The surface this binder covered belongs to a TerB family tellurite resistance protein from Bacteroidaceae. It is built from helices and the loops beside them, with nonpolar side chains and glycines lying among charged residues.

The target's sequence was: MIFTGQELSAILKMAMAIAASDGHISSEETALMAIELMRFGVDEEKTKIISSKAANLDFAEACVTISKMTNEEKKYVTAYLGTIICADGKIEDSEIKTWALVTTICDLPKMSLREAIELMGKL

The binder was a 69-residue miniprotein, a leading loop followed by two helices, and it began as: EDFFQMTEKQQKTFNYLYRKLMRALLDLIDALGGGSKKALKNYRKVLKEAMKNVLKVWKEVKEEKEKNQ

Folding the sequences together gives this model.
Amino acid sequence: MIFTGQELSAILKMAMAIAASDGHISSEETALMAIELMRFGVDEEKTKIISSKAANLDFAEACVTISKMTNEEKKYVTAYLGTIICADGKIEDSEIKTWALVTTICDLPKMSLREAIELMGKL
Amino acid sequence: EDFFQMTEKQQKTFNYLYRKLMRALLDLIDALGGGSKKALKNYRKVLKEAMKNVLKVWKEVKEEKEKNQ
């Protein structure tokens, strides 16, 4: 599975939206975001570039980018976003609601948090 | 785009540590349903350590890349 920089920025935009929904992003959420970028060969220098692109990317454009992905890529995206919610060991209602919103508007498959973590562990 | 690729050895280490990270998350989710405060605190500690271990692979990848340049 390979993503472009634009696709990674779109995914990160949604991860940041979910993580920040309660007003701040935890260090655990930040670490998990970095780990997933590392999976795709994004070094520390390029992480800054992709993060800046995500911050400036229009939410609707990010949704369109994600909605065009393959079904397999979409399953990964849903699962990844779900693991962000769990990253600090606290599950906030605002994060769950934002995850549900993102999955709906981006035409992503639904899954439970448990299913998301199980899928990520099989990668 | 100019993304790096991990060596086969680095990828195996990343996959192993990442699976441990996901196991720590699963155990935490299960504990939220009925675990004690002490169990949850320990679980969050294990999760934080698992994340640090995965990020350590990044440091090793960076060092290997610098040697080969």

All structures and binding outcomes here were computed, and none was measured. Each candidate was made from the best design so far, the template, and its mutations were carried forward only if it outranked that template. Mutations always refer to the binder, and I will mark the target's residues as such.

The first candidate carried Glu1Asp and Lys48Arg. Glu1, at the tip of the loop, had hydrogen-bonded to the backbone of target Gly5, and Lys48, on the second helix, had formed a salt bridge with target Glu28. Set against the starting design, this variant was predicted to be a stronger binder, and it became the template. Asp1 kept the hydrogen bond and added contact with target Thr4, while Arg48 only grazed target Glu28. The shorter acid may have fitted more snugly, though neither mutation was tested alone.

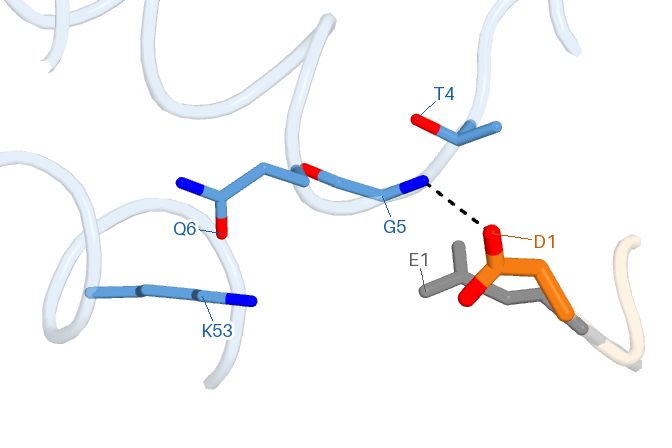
Glu1Asp near target Thr4 and Gly5, with the old side chain in gray, the new one in orange and target residues in blue. These views use one predicted model apiece and draw its polar contacts as dashes; the description keeps to bonds found in a majority of the models.

Next came Phe3Tyr and Asp30Phe. Phe3, in the loop, had nestled among target Gly5, Leu8, Gly41, Val42, Lys46 and Ile50, and Asp30, on the first helix, had paired with target Arg114. The mutations were predicted to reduce affinity sharply. Tyr3 hydrogen-bonded to the backbone of target Gly5 but left the nonpolar side chains, and Asp1 lost its contacts. Phe30 merely leaned on the arginine. A hydroxyl in a greasy pocket and a lost salt bridge could both have cost something.

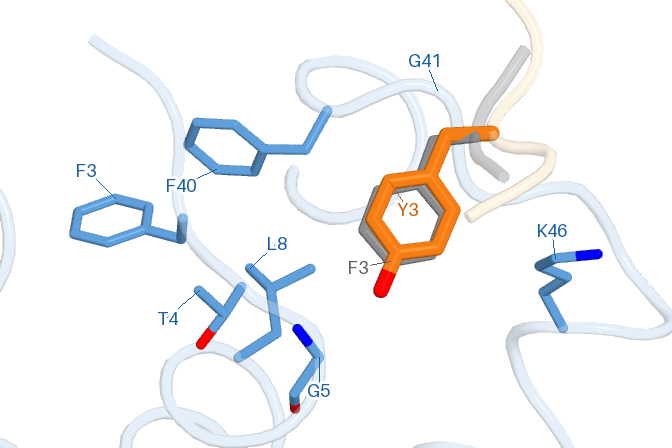
Phe3Tyr, shown with target Gly5, Leu8, Gly41 and Lys46.

Leu21Ile and Leu47Phe changed one residue on each helix. Leu21 had only brushed target Leu32 and Ile35, as Leu47 had target Cys86, Ala87 and Gly89. The modelled interface was likely as good as the template's. Ile21 stayed marginal, and Phe47 reached target Glu28, Ala31, Leu32 and Ile35, but the binder's Met51 lost target Glu28 and Ala87. The ring may simply have traded one set of contacts for another.

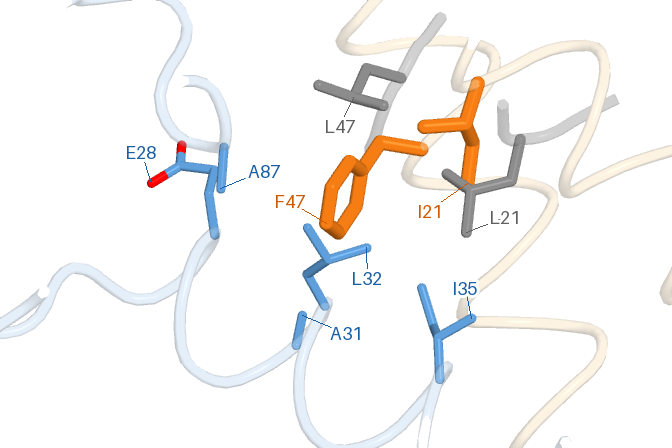
Leu47Phe and Leu21Ile near target Glu28, Ala31, Leu32 and Ile35, with the old binder laid onto the new pose.

Tyr18Asp and Leu25Met both fell on the first helix. Tyr18 had lain against target Ile35, Glu36, Arg39 and Met120, hydrogen-bonding to the glutamate, and Leu25 had touched target Cys86 and Ile117. In the model, this candidate seemed to bind less strongly than the template. Asp18 formed a salt bridge with target Arg39 but sat close to the negative target Glu36. Repulsion and lost packing probably outweighed Met25's added contacts with target Leu32 and Thr83.

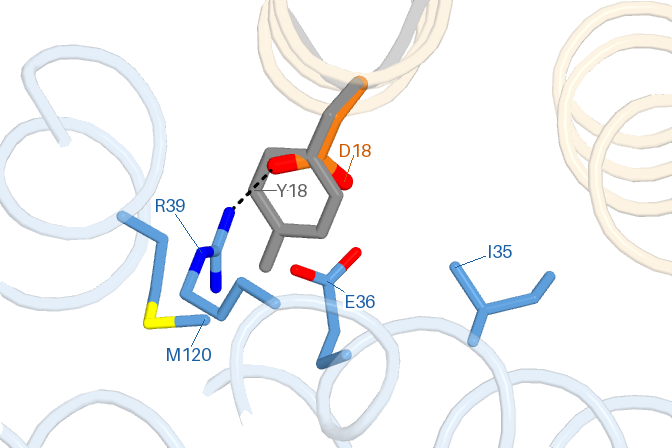
Tyr18Asp among target Ile35, Glu36, Arg39 and Met120.

Another candidate combined Met22Gln with Arg48Lys. Met22, on the first helix, had rested on target Ile117, Met120 and Gly121, while Arg48 had skimmed target Glu28. It behaved in the prediction as a severely compromised binder. Gln22 exchanged its packing for a hydrogen bond to the backbone of target Ile117, and Lys48 found no steady partner. A polar amide may suit that nonpolar patch poorly, although the lysine could share the blame.

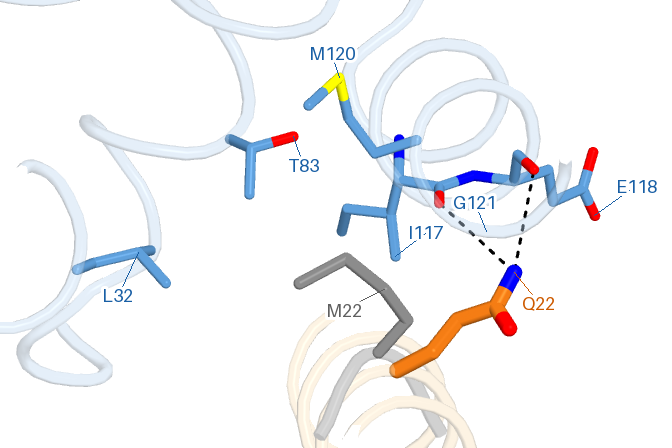
Met22Gln beside target Ile117, Met120 and Gly121.

Then came Phe4Trp and Leu32Arg. Phe4, in the loop, had lain against target Gly41, their backbones hydrogen-bonded, and the binder's Leu32, on the first helix, had touched target Ile91. After these mutations, the binder was expected to bind much as before. Both new residues kept those contacts, plausibly because a backbone bond needs no particular side chain and arginine has a nonpolar stem.

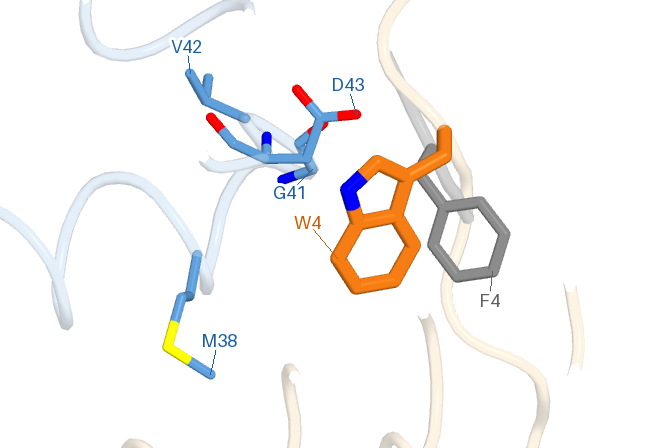
Phe4Trp with target Met38, Gly41, Val42 and Asp43.

Leu32Lys was paired with Arg48Lys, replacing the leucine that met target Ile91 and the arginine that grazed target Glu28. Set against the template, this variant was a weaker predicted binder. Lys32 left target Ile91 for target Gly89, bonding to its backbone, while Lys48 stayed peripheral. Losing the nonpolar contact may have mattered, but the mutations could not be separated.

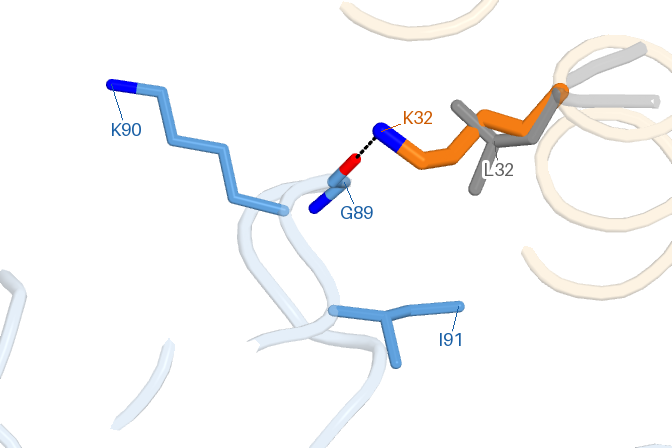
Leu32Lys beside target Gly89, Lys90 and Ile91.

Asp1Glu and Phe3Tyr both altered the loop, where Asp1 had held target Thr4 and Gly5 and Phe3 had filled its pocket. Compared with the template, they were predicted to lower affinity. Glu1 lost the hydrogen bond, and Tyr3 lost target Gly5, Leu8 and Ile50. Tyrosine had now twice withdrawn from that leucine and isoleucine, suggesting that the pocket disfavors a hydroxyl.

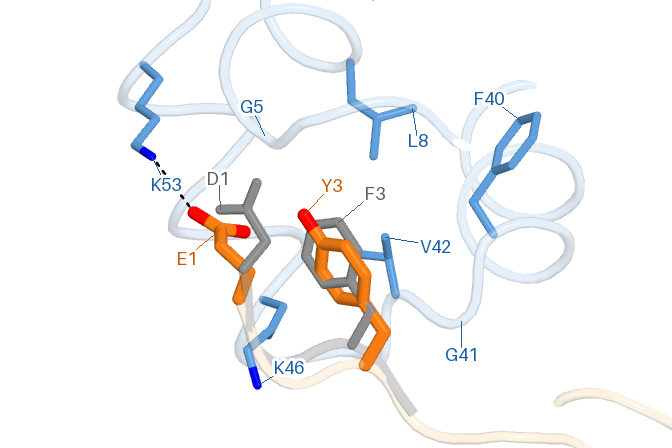
Phe3Tyr and Asp1Glu with target Gly5, Leu8, Val42, Lys46 and Lys53.

Leu28Gln and Ile29Val changed neighbors on the first helix. Leu28 had touched target Gly89, and Ile29 had touched target Cys86, Ile91 and Ile117. The computed interface was likely on a par with the template's. Gln28 kept its contact and added a hydrogen bond to the backbone of target Cys86, while the smaller Val29 lost target Ile91. Gain and loss may have cancelled.

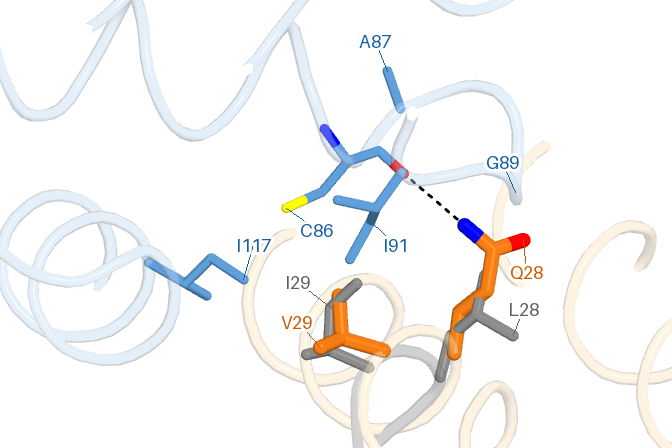
Ile29Val and Leu28Gln near target Cys86, Gly89, Ile91 and Ile117.

The next candidate carried Phe4Leu and Arg19Tyr. Phe4 had held target Gly41, while Arg19, on the first helix, had hardly reached target Gly121 and Leu123. It appeared in the model to bind less strongly than the template. Leu4 kept the same contacts and Tyr19 remained marginal, so the mutated positions explained little. Elsewhere, the binder's Phe3 lost target Ile50, perhaps reflecting a shifted loop.

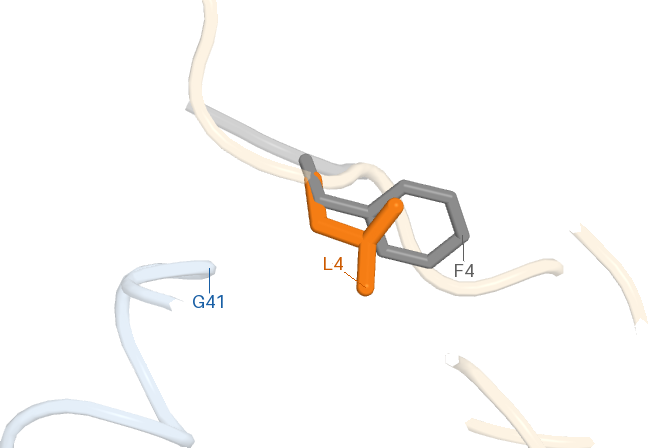
Phe4Leu next to target Gly41.

Met6Ala came with Val54Tyr. Met6, in the loop, had touched target Met38, and Val54, on the second helix, had touched target Ile35. This variant was modelled as a greatly impaired binder. Ala6 made no lasting contact, while Tyr54 spread over target Ile35, Met38 and Arg39, and the binder's Phe14 lost the first two of these. The tyrosine may have crowded out an existing ring just as the alanine removed packing nearby.

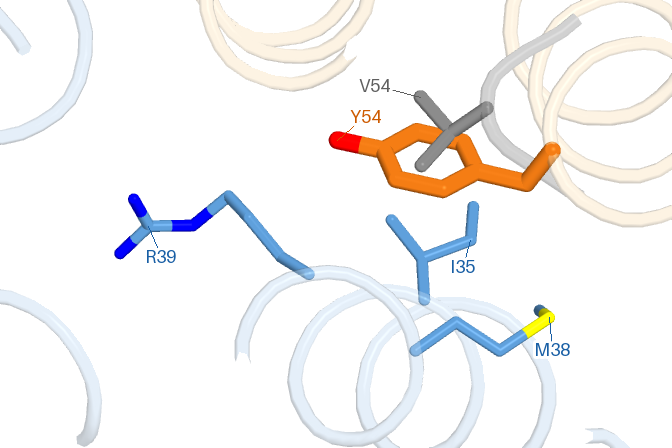
Val54Tyr with target Ile35, Met38 and Arg39, the old binder laid onto the new pose.

Leu26Tyr and Arg44Phe followed. Leu26, on the first helix, had rested against target Arg114 and Ile117, and Arg44, on the second, had hydrogen-bonded to the backbone of target Gly89. After these mutations, predicted binding was likely looser. Tyr26 added target Glu118, and Phe44 lay against target Asp88. A phenyl ring cannot donate arginine's hydrogen bond, which may account for part of the loss.

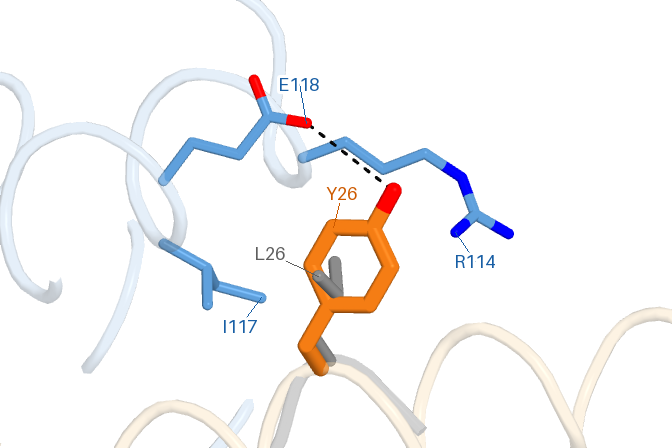
Leu26Tyr near target Arg114, Ile117 and Glu118.

Phe4Trp returned alongside Arg44His, at the positions that had bonded to the backbones of target Gly41 and Gly89, respectively. Against the template, the candidate was computed to be a weaker binder. Trp4 kept its contacts, whereas His44 touched target Gly89 without the hydrogen bond. Since Phe4Trp had been tolerated in another pairing, losing the arginine was the likelier cause.

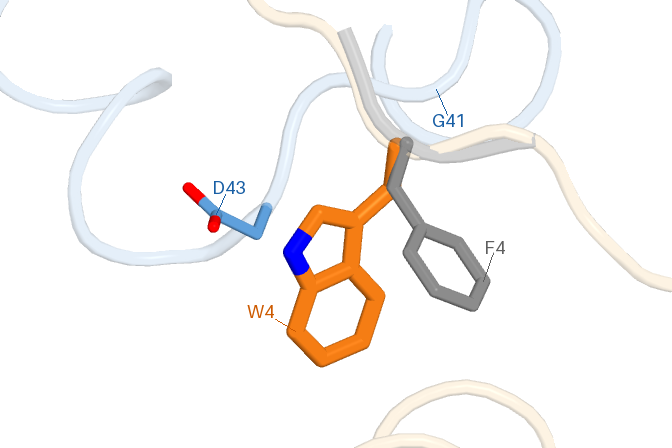
Phe4Trp beside target Gly41 and Asp43.

Ile29His and Leu55Phe came next. Ile29 had touched target Cys86, Ile91 and Ile117, and Leu55, on the second helix, had touched target Ile35. The pair was predicted to enhance affinity, and this candidate became the template. His29 settled against target Leu113, Arg114 and Ile117, while Phe55 covered target Ala31, Ala34, Ile35 and Met38. The small alanines plausibly left room for a flat ring against that helix, though either mutation might have supplied the gain.

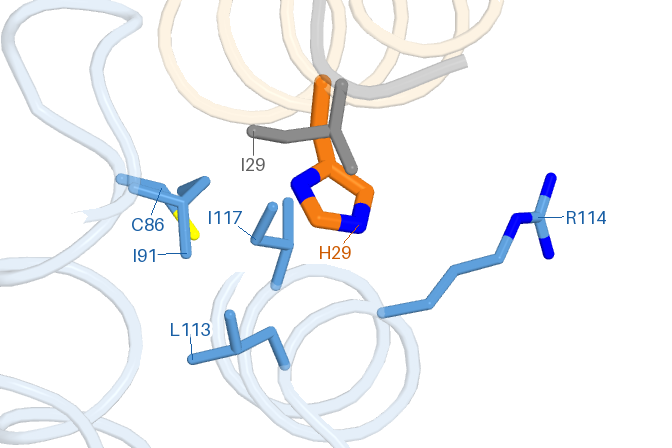
Ile29His among target Cys86, Ile91, Leu113, Arg114 and Ile117.

On this template came Leu26Phe and Trp58Tyr. Leu26 had met target Arg114 and Ile117, and Trp58, on the second helix, had spanned target Met38, Gly41, Val42 and Asp43. The predicted interface was likely poorer than the template's. Phe26 added target Glu118. Tyr58 gained a hydrogen bond to the backbone of target Glu44 but let go of target Gly41 and Val42, so the smaller ring may have covered that loop less well.

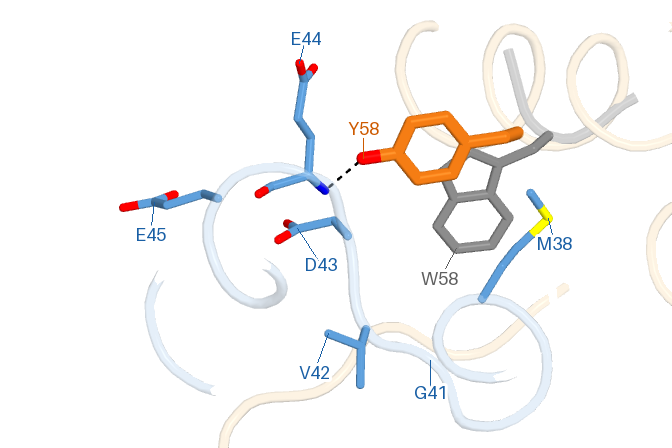
Trp58Tyr with target Met38, Gly41, Val42, Asp43 and Glu44.

Arg19Lys was joined by Phe55Tyr. Arg19 had brushed target Gly121 and Leu123, and Phe55 had covered target Ala31, Ala34, Ile35 and Met38. By the prediction, this variant seemed to hold the target less firmly. Lys19 changed little, but Tyr55 retained only target Ala34. The hydroxyl was probably hard to accommodate on so nonpolar a patch.

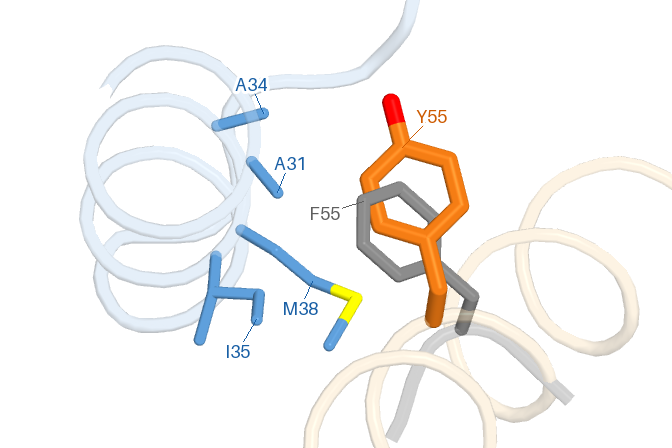
Phe55Tyr facing target Ala31, Ala34, Ile35 and Met38.

Another candidate carried Asp2Glu and Tyr18Leu. The backbone of Asp2, in the loop, had bonded to target Lys46, and Tyr18 had engaged target Ile35, Glu36, Arg39 and Met120. It behaved in the model as the template's equal. Glu2 kept the bond, as a backbone contact would allow. Leu18 retained only target Arg39, and the contacts did not clearly explain why that was tolerated, although a new salt bridge from the binder's Arg44 to target Glu28 may have compensated.

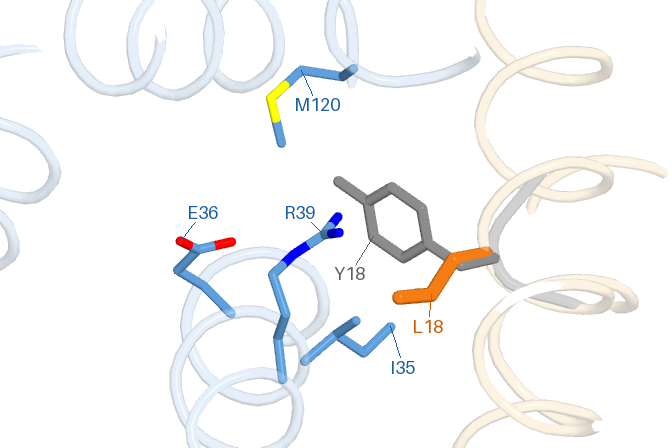
Tyr18Leu among target Ile35, Glu36, Arg39 and Met120.

Leu32Phe and Phe55Met replaced the leucine lying on target Gly89 and Ile91 and the ring covering target Ala31, Ala34, Ile35 and Met38. Afterwards, the binder was expected to bind more loosely. Phe32 added target Lys90, but Met55 kept only target Ile35. A flexible chain apparently could not replace the ring's broad face.

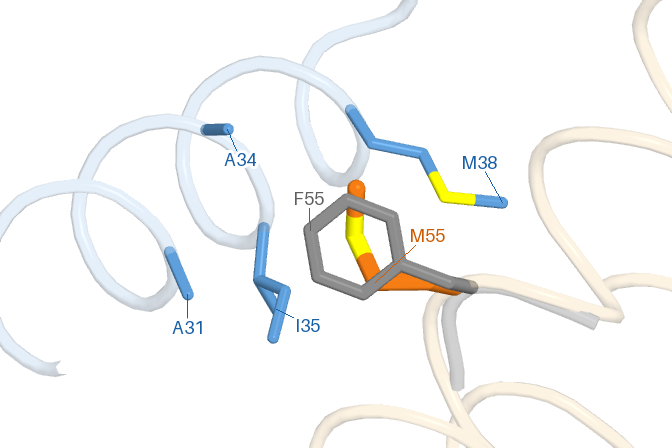
Phe55Met with target Ala31, Ala34, Ile35 and Met38.

Tyr18Leu was also paired with Leu26Met. Tyr18 had bonded to target Glu36 and packed around it, and Leu26 had touched target Arg114 and Ile117. Set against the template, this was a weaker binder in the prediction. Leu18 again kept only target Arg39, and Met26 added target Glu118. The earlier tolerance of Leu18 cast suspicion on the methionine, although the possibly compensating salt bridge did not appear this time.

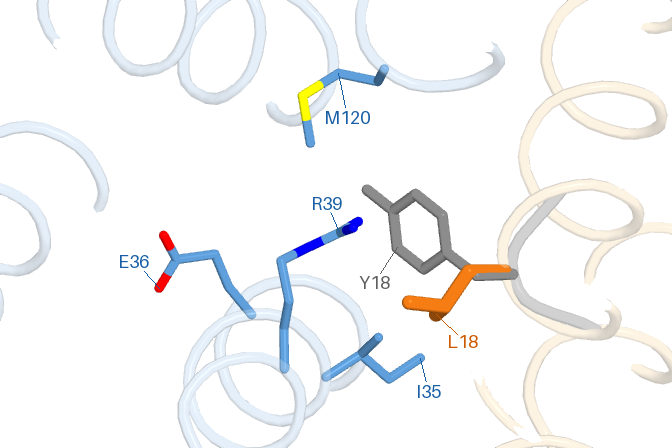
Tyr18Leu shown against target Ile35, Glu36, Arg39 and Met120.

The best design overall therefore carried Glu1Asp, Ile29His, Lys48Arg and Leu55Phe. It was predicted to bind far better than the starting design, and its interface was modelled with confidence.

Its sequence was: DDFFQMTEKQQKTFNYLYRKLMRALLDLHDALGGGSKKALKNYRKVLREAMKNVFKVWKEVKEEKEKNQ

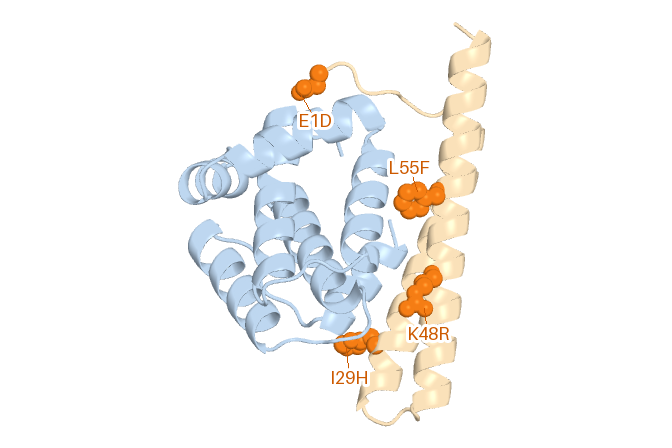
The whole final complex, with the target in pale blue, the binder in pale orange and the side chains that differ from the start as orange spheres.

So what did this target want from a binder? With the caution that mutations always came in pairs, the predictions favored aromatic rings without hydroxyls on its nonpolar patches: Phe3 in the pocket lined by target Leu8, Val42 and Ile50, Phe55 over target Ala31, Ala34, Ile35 and Met38, and Trp58 beside target Met38 and Val42. Along the first helix, they favored nonpolar Met22, Leu25 and Leu26, together with His29, on the surface around target Ile117 and Met120.

Around that packing, the favored design kept Asp1 bonded to the backbone of target Gly5, the backbone of Phe4 bonded to target Gly41, and Arg44 bonded to the backbones of target Asp88 and Gly89. Its Asp30, Arg48 and Lys62 paired with target Arg114, Glu28 and Glu44, respectively, although position 62 was never varied.

The predictions went against candidates with tyrosine at binder positions 3, 54, 55 or 58, an acid at 18 beside target Glu36, glutamine at 22, or any replacement tried for Leu26 or Arg44. Extra contacts alone did not ensure better predicted binding, particularly when a neighboring binder residue lost its own.